Biochemist: A phenylalanine near the N-terminus of our target, the Lj965 prophage protein, sits ringed by side chains from a 78-residue, four-helix minibinder.

The target sequence is MTTIIGFEEYFSKIERKNCMRLIPVKQATTLLKRICNDKSKYREIKLLTAKKGRSITVKNNGIELTLIENGYLHFSKNYSLKEISTCRHAVQAAFRKEFPRSNRAYLMTVLE

The starting binder is NAYERANYYFNKTLKAKTKREKLRNLIRFLRAMGASKKLVREMRSLMEEAIREGASWEVAYFIFNLALIEVMEEKRRQ

Folding the sequences together gives this model.
Amino acid sequence: MTTIIGFEEYFSKIERKNCMRLIPVKQATTLLKRICNDKSKYREIKLLTAKKGRSITVKNNGIELTLIENGYLHFSKNYSLKEISTCRHAVQAAFRKEFPRSNRAYLMTVLE
Amino acid sequence: NAYERANYYFNKTLKAKTKREKLRNLIRFLRAMGASKKLVREMRSLMEEAIREGASWEVAYFIFNLALIEVMEEKRRQ
Repeated sequence: MTTIIGFEEYFSKIERKNCMRLIPVKQATTLLKRICNDKSKYREIKLLTAKKGRSITVKNNGIELTLIENGYLHFSKNYSLKEISTCRHAVQAAFRKEFPRSNRAYLMTVLE
Repeated sequence: NAYERANYYFNKTLKAKTKREKLRNLIRFLRAMGASKKLVREMRSLMEEAIREGASWEVAYFIFNLALIEVMEEKRRQ
């Protein structure tokens, strides 16, 4: 049977963007704190759980932070850099809600 | 030949219509690539757990991409 795409070609397309890891939940909370920072090296952190495909995404574009929650709640909210502490608390609360009994999280990161 | 078998199972994995089919073909892909027994066991365990937990297709594709990254890294080192 003829293939449409080779695994090497596919691999080269994902290699450039890939910070994909399976991490302990405790490590995830640390990473979420880091992105809620004026000088964060992370542009985006996405965490997924196996359970019903719940996810949390935090984006930091250097001008504002964005929290995207997709699980028990479905919303997106922006925070100014003056609201970093509020955002950090909101992100932590969202993580506890969406990952209540998870031991591990699927992590994707984008660096600046 | 092994290269052709790997590409065959790779494409079957990409095109799988169920997560069980995706898992079956993923394991065959990894074996055709010469993946270590440890890597095969780990990826099987992750996908089986994901299926049991009702994971989204996004998670299934994540595990597939992770498996590809890991096997390519294994080959590079050994």

How do they meet?

Structural biologist: Every structure and binding effect here is computed, not measured. That residue, target F7, belongs to a helix with Y10, F11 and I14. Beside it, target strands present M20, L48 and Y106. The binder's fourth helix spans both surfaces. Each candidate edits the incumbent, the best binder so far, and is compared with it.

Biochemist: What does M33A/A55G do?

Structural biologist: Predicted binding is far weaker, and the binder cannot be placed reliably. Originally, binder M33 covers target F7, while loop residue A55 shares a backbone hydrogen bond with target A50. Alanine may uncover the ring, and glycine may loosen the loop.

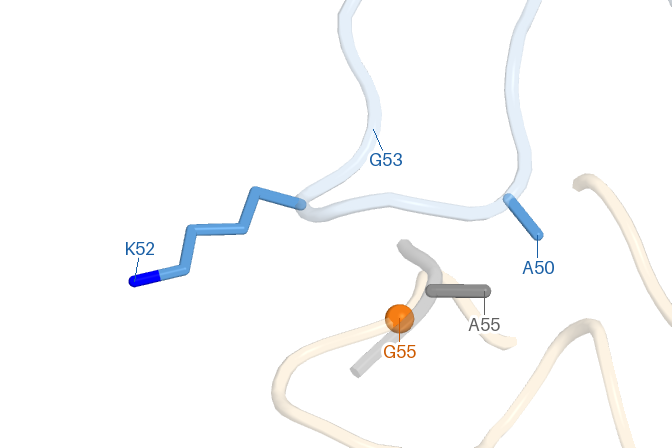
A55G overlaid on the earlier pose near target A50, K52 and G53, with the old side chain gray, the new orange and target residues blue. These views use one predicted model apiece and draw its polar contacts as dashes; the text counts only contacts that most of the models share.

Biochemist: And M33Q/M72D?

Structural biologist: The modelled interface deteriorates sharply, leaving no trustworthy pose. Both methionines touch target F7, and the one at 72 also meets target F11. Polar replacements probably suit this aromatic patch poorly.

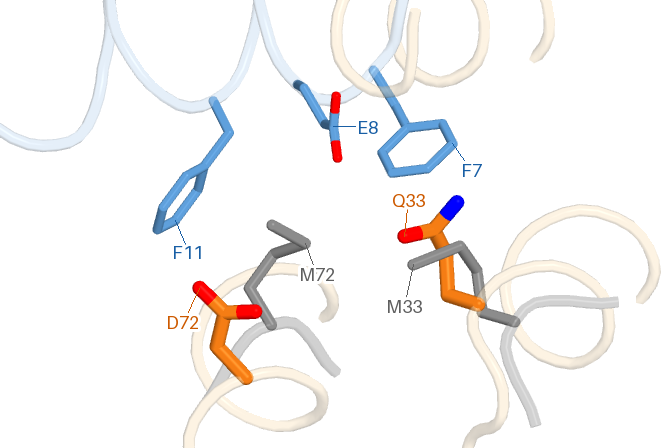
M33Q/M72D overlaid on the earlier pose, with target F7, E8 and F11.

Biochemist: How about F62M/L68F?

Structural biologist: Predicted binding is much weaker, with no dependable placement. Binder F62 lies against target M20, L48, Y106 and L107, and binder L68 against target Y10 and F11. Both replacements are hydrophobic, which suggests shape matters too.

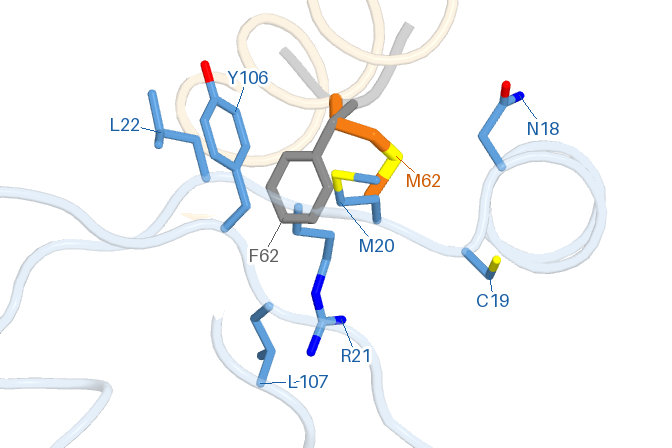
F62M among target residues including M20, Y106 and L107.

Biochemist: What comes of E49Q/I69L?

Structural biologist: The modelled interface deteriorates. Neutral glutamine gives up the salt bridge to target R104, while leucine keeps isoleucine's partners, target F11, I14 and M20. Binder A55 also leaves target A50. The lost charge is a plausible cause, but it is not isolated.

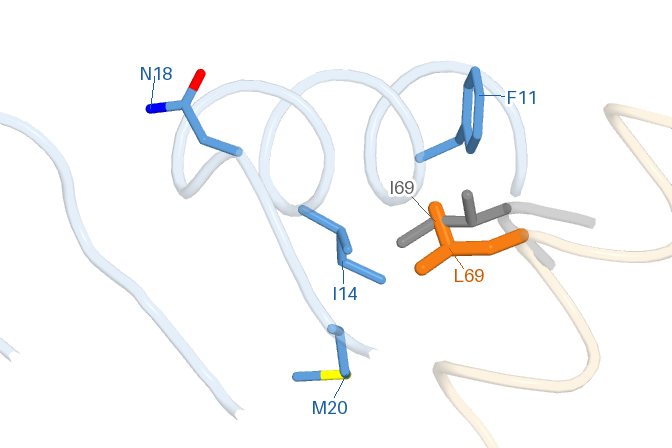
I69L with target F11, I14, N18 and M20.

Biochemist: And K15P/E49S/F64L/R76W?

Structural biologist: Predicted binding is far weaker, and the pose is too uncertain to read. The edits remove the acid that pairs with target R104 and a ring that rests on target Y10. Proline may also disturb the binder's first helix.

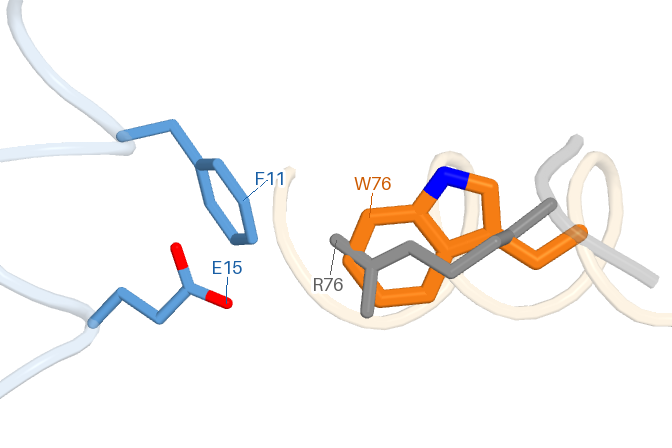
R76W overlaid on the earlier pose, with target F11 and E15.

Biochemist: What about L66M/E70R?

Structural biologist: The modelled interface improves, making this the incumbent. Binder L66 only grazes target M20, whereas the longer, flexible methionine settles against target M20, R21 and Y106. Binder position 70 has no stable partner before or after, so methionine seems the likelier contributor. The binder's loop also rearranges, trading the hydrogen bond at target A50 for bonds from binder S56 to the backbone of target K51 and K52.

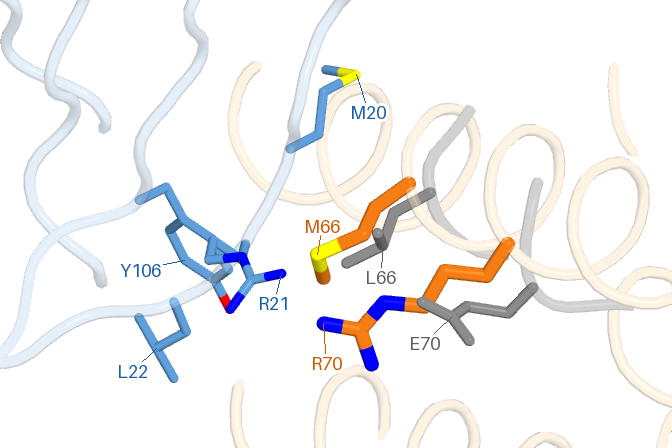
L66M/E70R with target M20, R21, L22 and Y106.

Biochemist: How does K15D/E49Q/G54E/I63F fare?

Structural biologist: Predicted binding is much weaker. The salt bridge to target R104 goes, as do binder S56's hydrogen bonds, and aspartate only skims the target N-terminus where lysine lay on T2. Phenylalanine still meets target Y106. No single edit can be blamed.

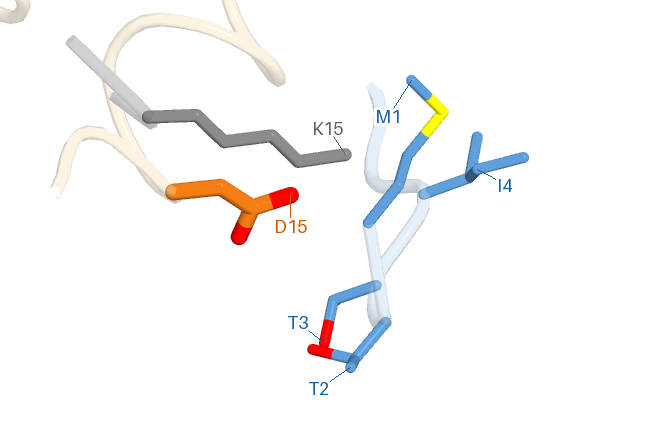
K15D beside target M1, T2, T3 and I4.

Biochemist: And A55F/I63Y?

Structural biologist: The modelled interface deteriorates severely, and no reliable pose emerges. In the incumbent, A55 sits against target K51 and I63 against target Y106. Two bulky rings may not fit there.

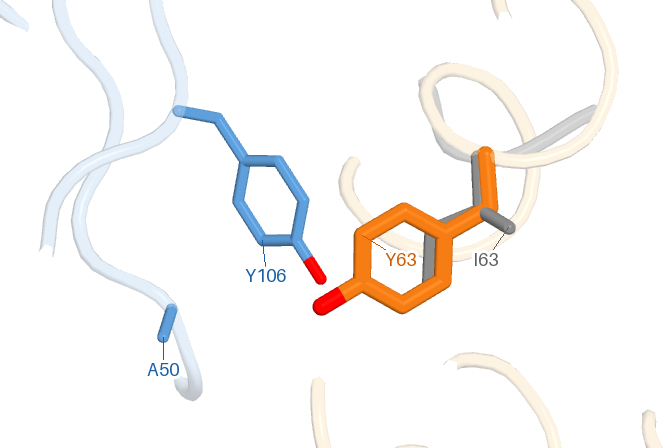
I63Y overlaid on the earlier pose, with target A50 and Y106.

Biochemist: What happens with F10R/F29K?

Structural biologist: Predicted binding is far weaker, without a credible placement. Both binder phenylalanines contact target F7, and the one at 10 also meets target G6 and Y10. Burying two charges in that cluster is probably costly.

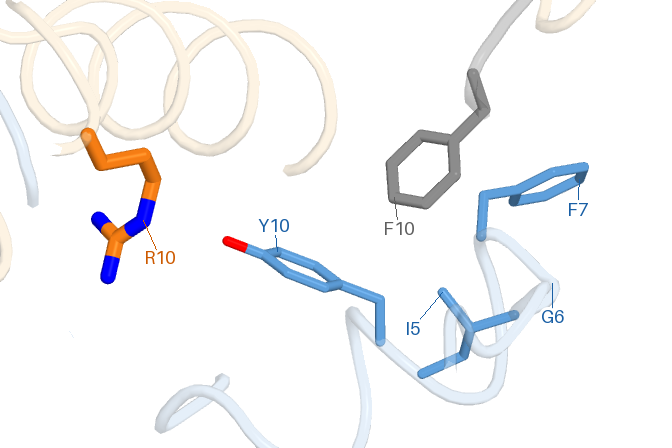
F10R overlaid on the earlier pose, with target I5, G6, F7 and Y10.

Biochemist: And Y3K/M66E?

Structural biologist: The modelled interface deteriorates greatly. Lysine keeps tyrosine's contact with target F7 and turns a hydrogen bond with target E8 into a salt bridge. Glutamate, however, retains only target M20, losing R21 and Y106, and binder S56's hydrogen bonds vanish. I suspect the acid, which is a poor substitute for methionine's nonpolar packing.

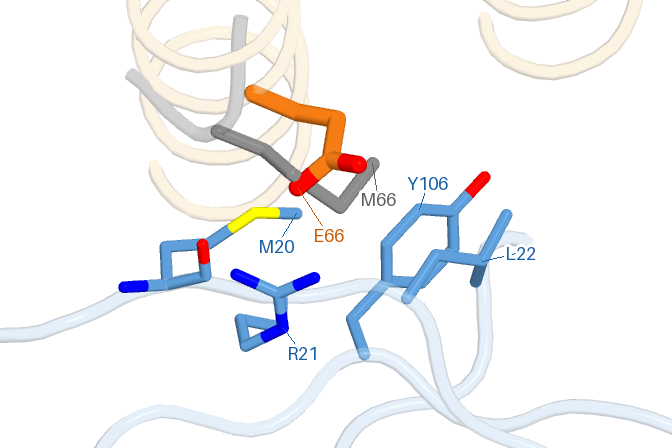
M66E with target M20, R21, L22 and Y106.

Biochemist: What does F10Y/L46M/S56T/R70F give?

Structural biologist: Much weaker predicted binding. Tyrosine keeps phenylalanine's partners, but nearby, binder N11 loses its hydrogen bond to target I5, and binder L14 and F64 leave target Y10. Threonine holds the backbone bond to target K51 but drops the one to K52. The other two new side chains hardly reach the target. Disturbances at both ends of the interface may add up.

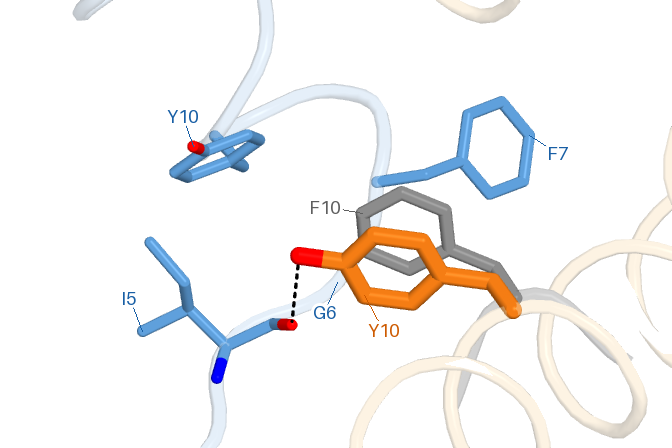
Binder edit F10Y with target I5, G6, F7 and Y10.

Biochemist: How about F29L/E53A?

Structural biologist: Predicted binding is weaker. Leucine still reaches target F7, although binder M72 no longer does. Alanine loses glutamate's packing and backbone hydrogen bond with target K51. Either smaller side chain could be responsible.

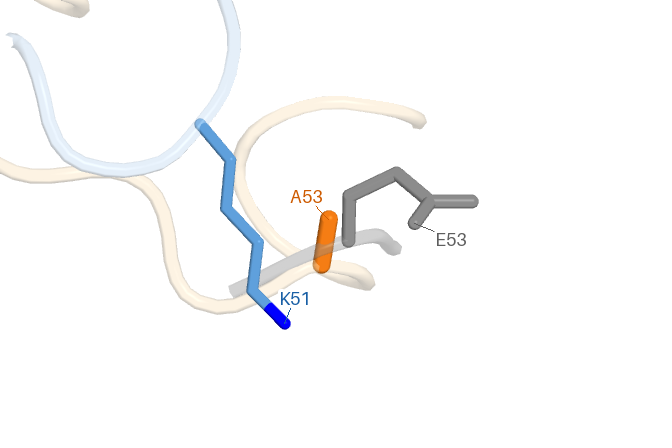
E53A beside target K51.

Biochemist: And K15Q/E73R?

Structural biologist: Predicted binding is stronger, so both edits join the incumbent. Glutamine rests on target I4, where lysine touched target T2. Arginine donates a hydrogen bond to the backbone of target N18, where glutamate had no lasting contact. Either or both may help secure the rim of the interface.

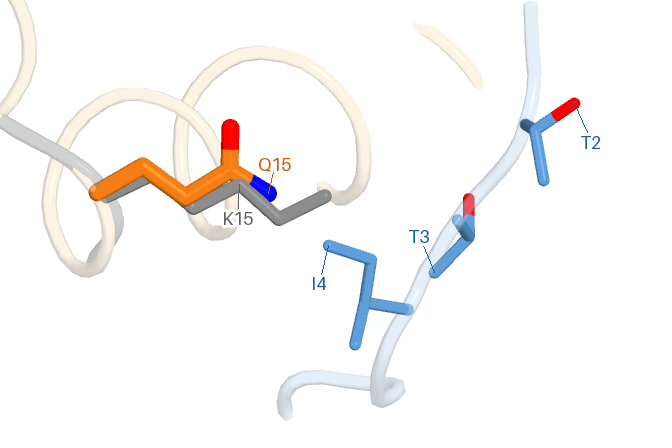
K15Q beside target T2, T3 and I4.

Biochemist: What follows from N7D/L46R?

Structural biologist: The modelled interface deteriorates. Local contacts don't explain it: aspartate keeps the hydrogen bond to target F7's backbone, and arginine, like leucine, merely brushes target L22 and Y106. Elsewhere, binder E49 loses its salt bridge to target R104, while binder E58 gains one to target K46.

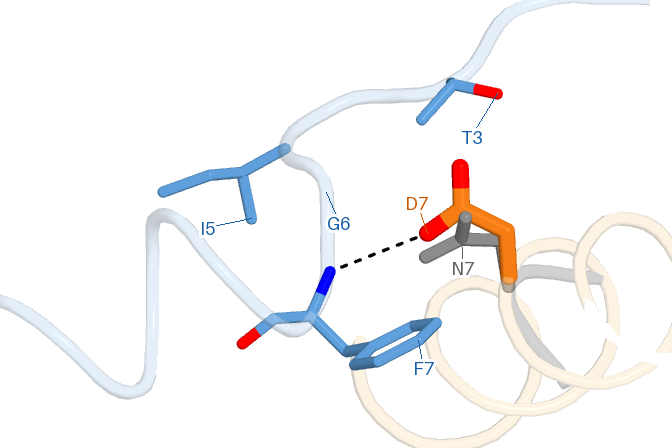
N7D with target T3, I5, G6 and F7.

Biochemist: And F62L/R76I?

Structural biologist: Predicted binding is far weaker. Binder F62 spreads across target M20, L48, Y106, L107 and M108, but leucine reaches only M20. Isoleucine forfeits arginine's salt bridge to target E15 and contact with target F11. Both candidates replacing F62 suffer, suggesting the strands favor a broad ring, though each carries a second edit.

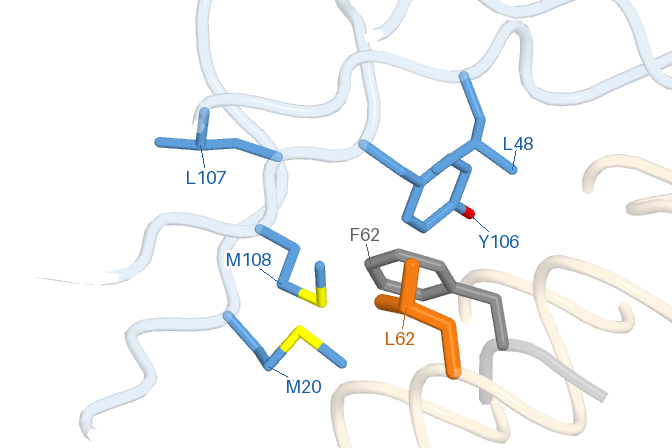
F62L with target M20, L48, Y106, L107 and M108.

Biochemist: What about E53R/R73N?

Structural biologist: The modelled interface deteriorates badly, and the binder shifts. Its residue 53 swaps a hydrogen bond with target K51 for bonds with target K52 and H74, but lies near the like-charged target R54. Asparagine loses the bond to target N18, and the salt bridge to target R104 breaks. Another positive charge may be unwelcome beside this basic loop.

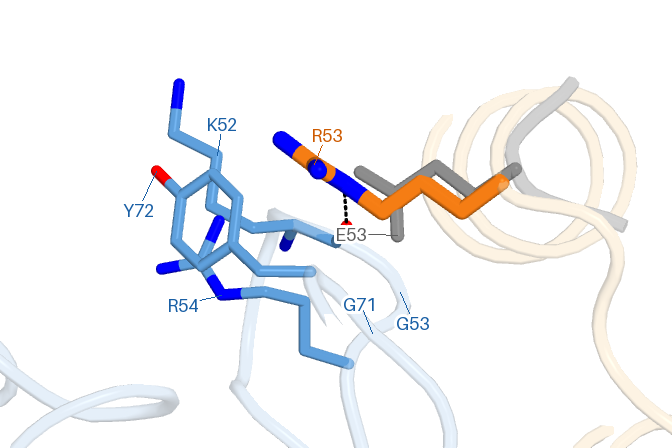
E53R with the old binder overlaid on the new pose, near target K52, G53 and R54.

Biochemist: And L14R/F29Y?

Structural biologist: Predicted binding is much weaker, with no convincing pose. Binder L14 normally leans on target Y10, and binder F29 on target F7. A charge and a hydroxyl may be hard to accommodate in that packing.

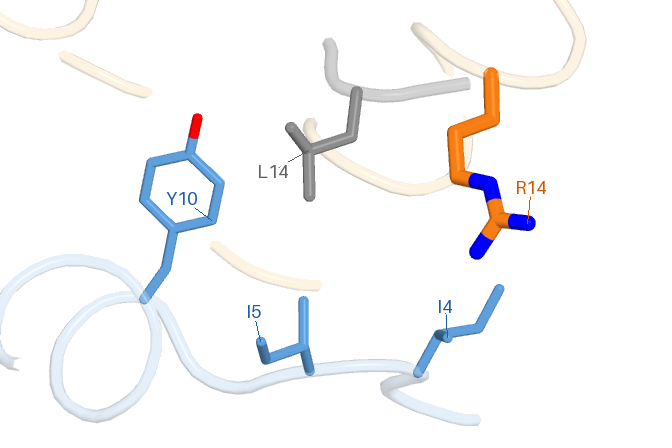
L14R overlaid on the earlier pose, with target I4, I5 and Y10.

Biochemist: How does Y8S/F29M do?

Structural biologist: The modelled interface deteriorates. Serine loses tyrosine's contact with target M1, and methionine fails to hold target F7 as phenylalanine does. Both lost rings may contribute.

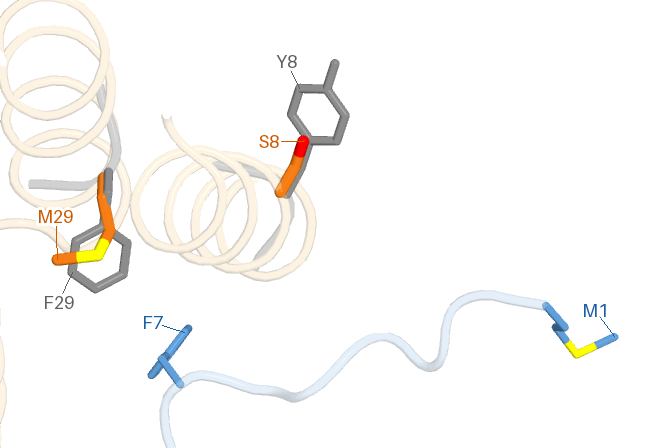
Y8S/F29M with target M1 and F7.

Biochemist: And Y3K/T13A/S45G/I69M?

Structural biologist: The modelled interface improves, and this candidate becomes the incumbent. Lysine again replaces the hydrogen bond to target E8 with a salt bridge while lying along target F7. Methionine keeps target I14 and M20 and exchanges F11 for K17. Binder positions 13 and 45 have no stable target contact either way. The credit cannot be divided, but Y3K's presence here strengthens the earlier suspicion of M66E.

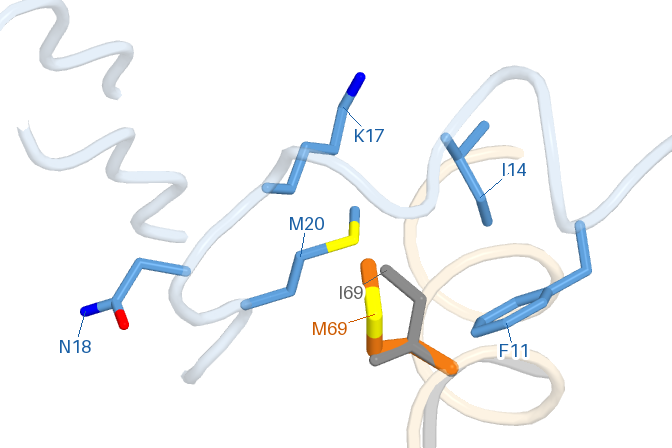
I69M with target F11, I14, K17, N18 and M20.

Biochemist: Which design is best overall?

Structural biologist: That one, with far stronger predicted binding than the start. It carries Y3K/T13A/K15Q/S45G/L66M/I69M/E70R/E73R.

Its sequence is NAKERANYYFNKALQAKTKREKLRNLIRFLRAMGASKKLVREMRGLMEEAIREGASWEVAYFIFNMALMRVMREKRRQ

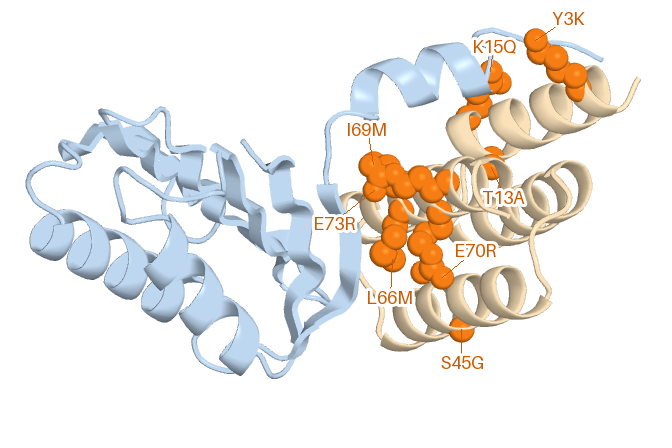
The final complex, with the target pale blue, the binder pale orange and side chains that differ from the start as orange spheres.

Biochemist: So what does this target want from a binder?

Structural biologist: The predictions favor close hydrophobic packing on two surfaces, though grouped edits make each assignment an inference. Binder F10, L14, F29, M33, F64, L68 and M72 enclose target F7, Y10 and F11. Around target M20 and Y106, the favored binder has phenylalanine at 62, isoleucine at 63 and flexible methionines at 66 and 69.

At the rim, the predictions favor complementary charges: binder K3, E49 and R76 opposite target E8, R104 and E15. They also favor hydrogen bonds to the target backbone, from binder N7, N11, S56 and R73. They disfavor polar or charged groups within the hydrophobic patches, giving up the rings at binder 29 and 62, added bulk at 55 and 63, and a positive charge at 53 facing the target's basic loop.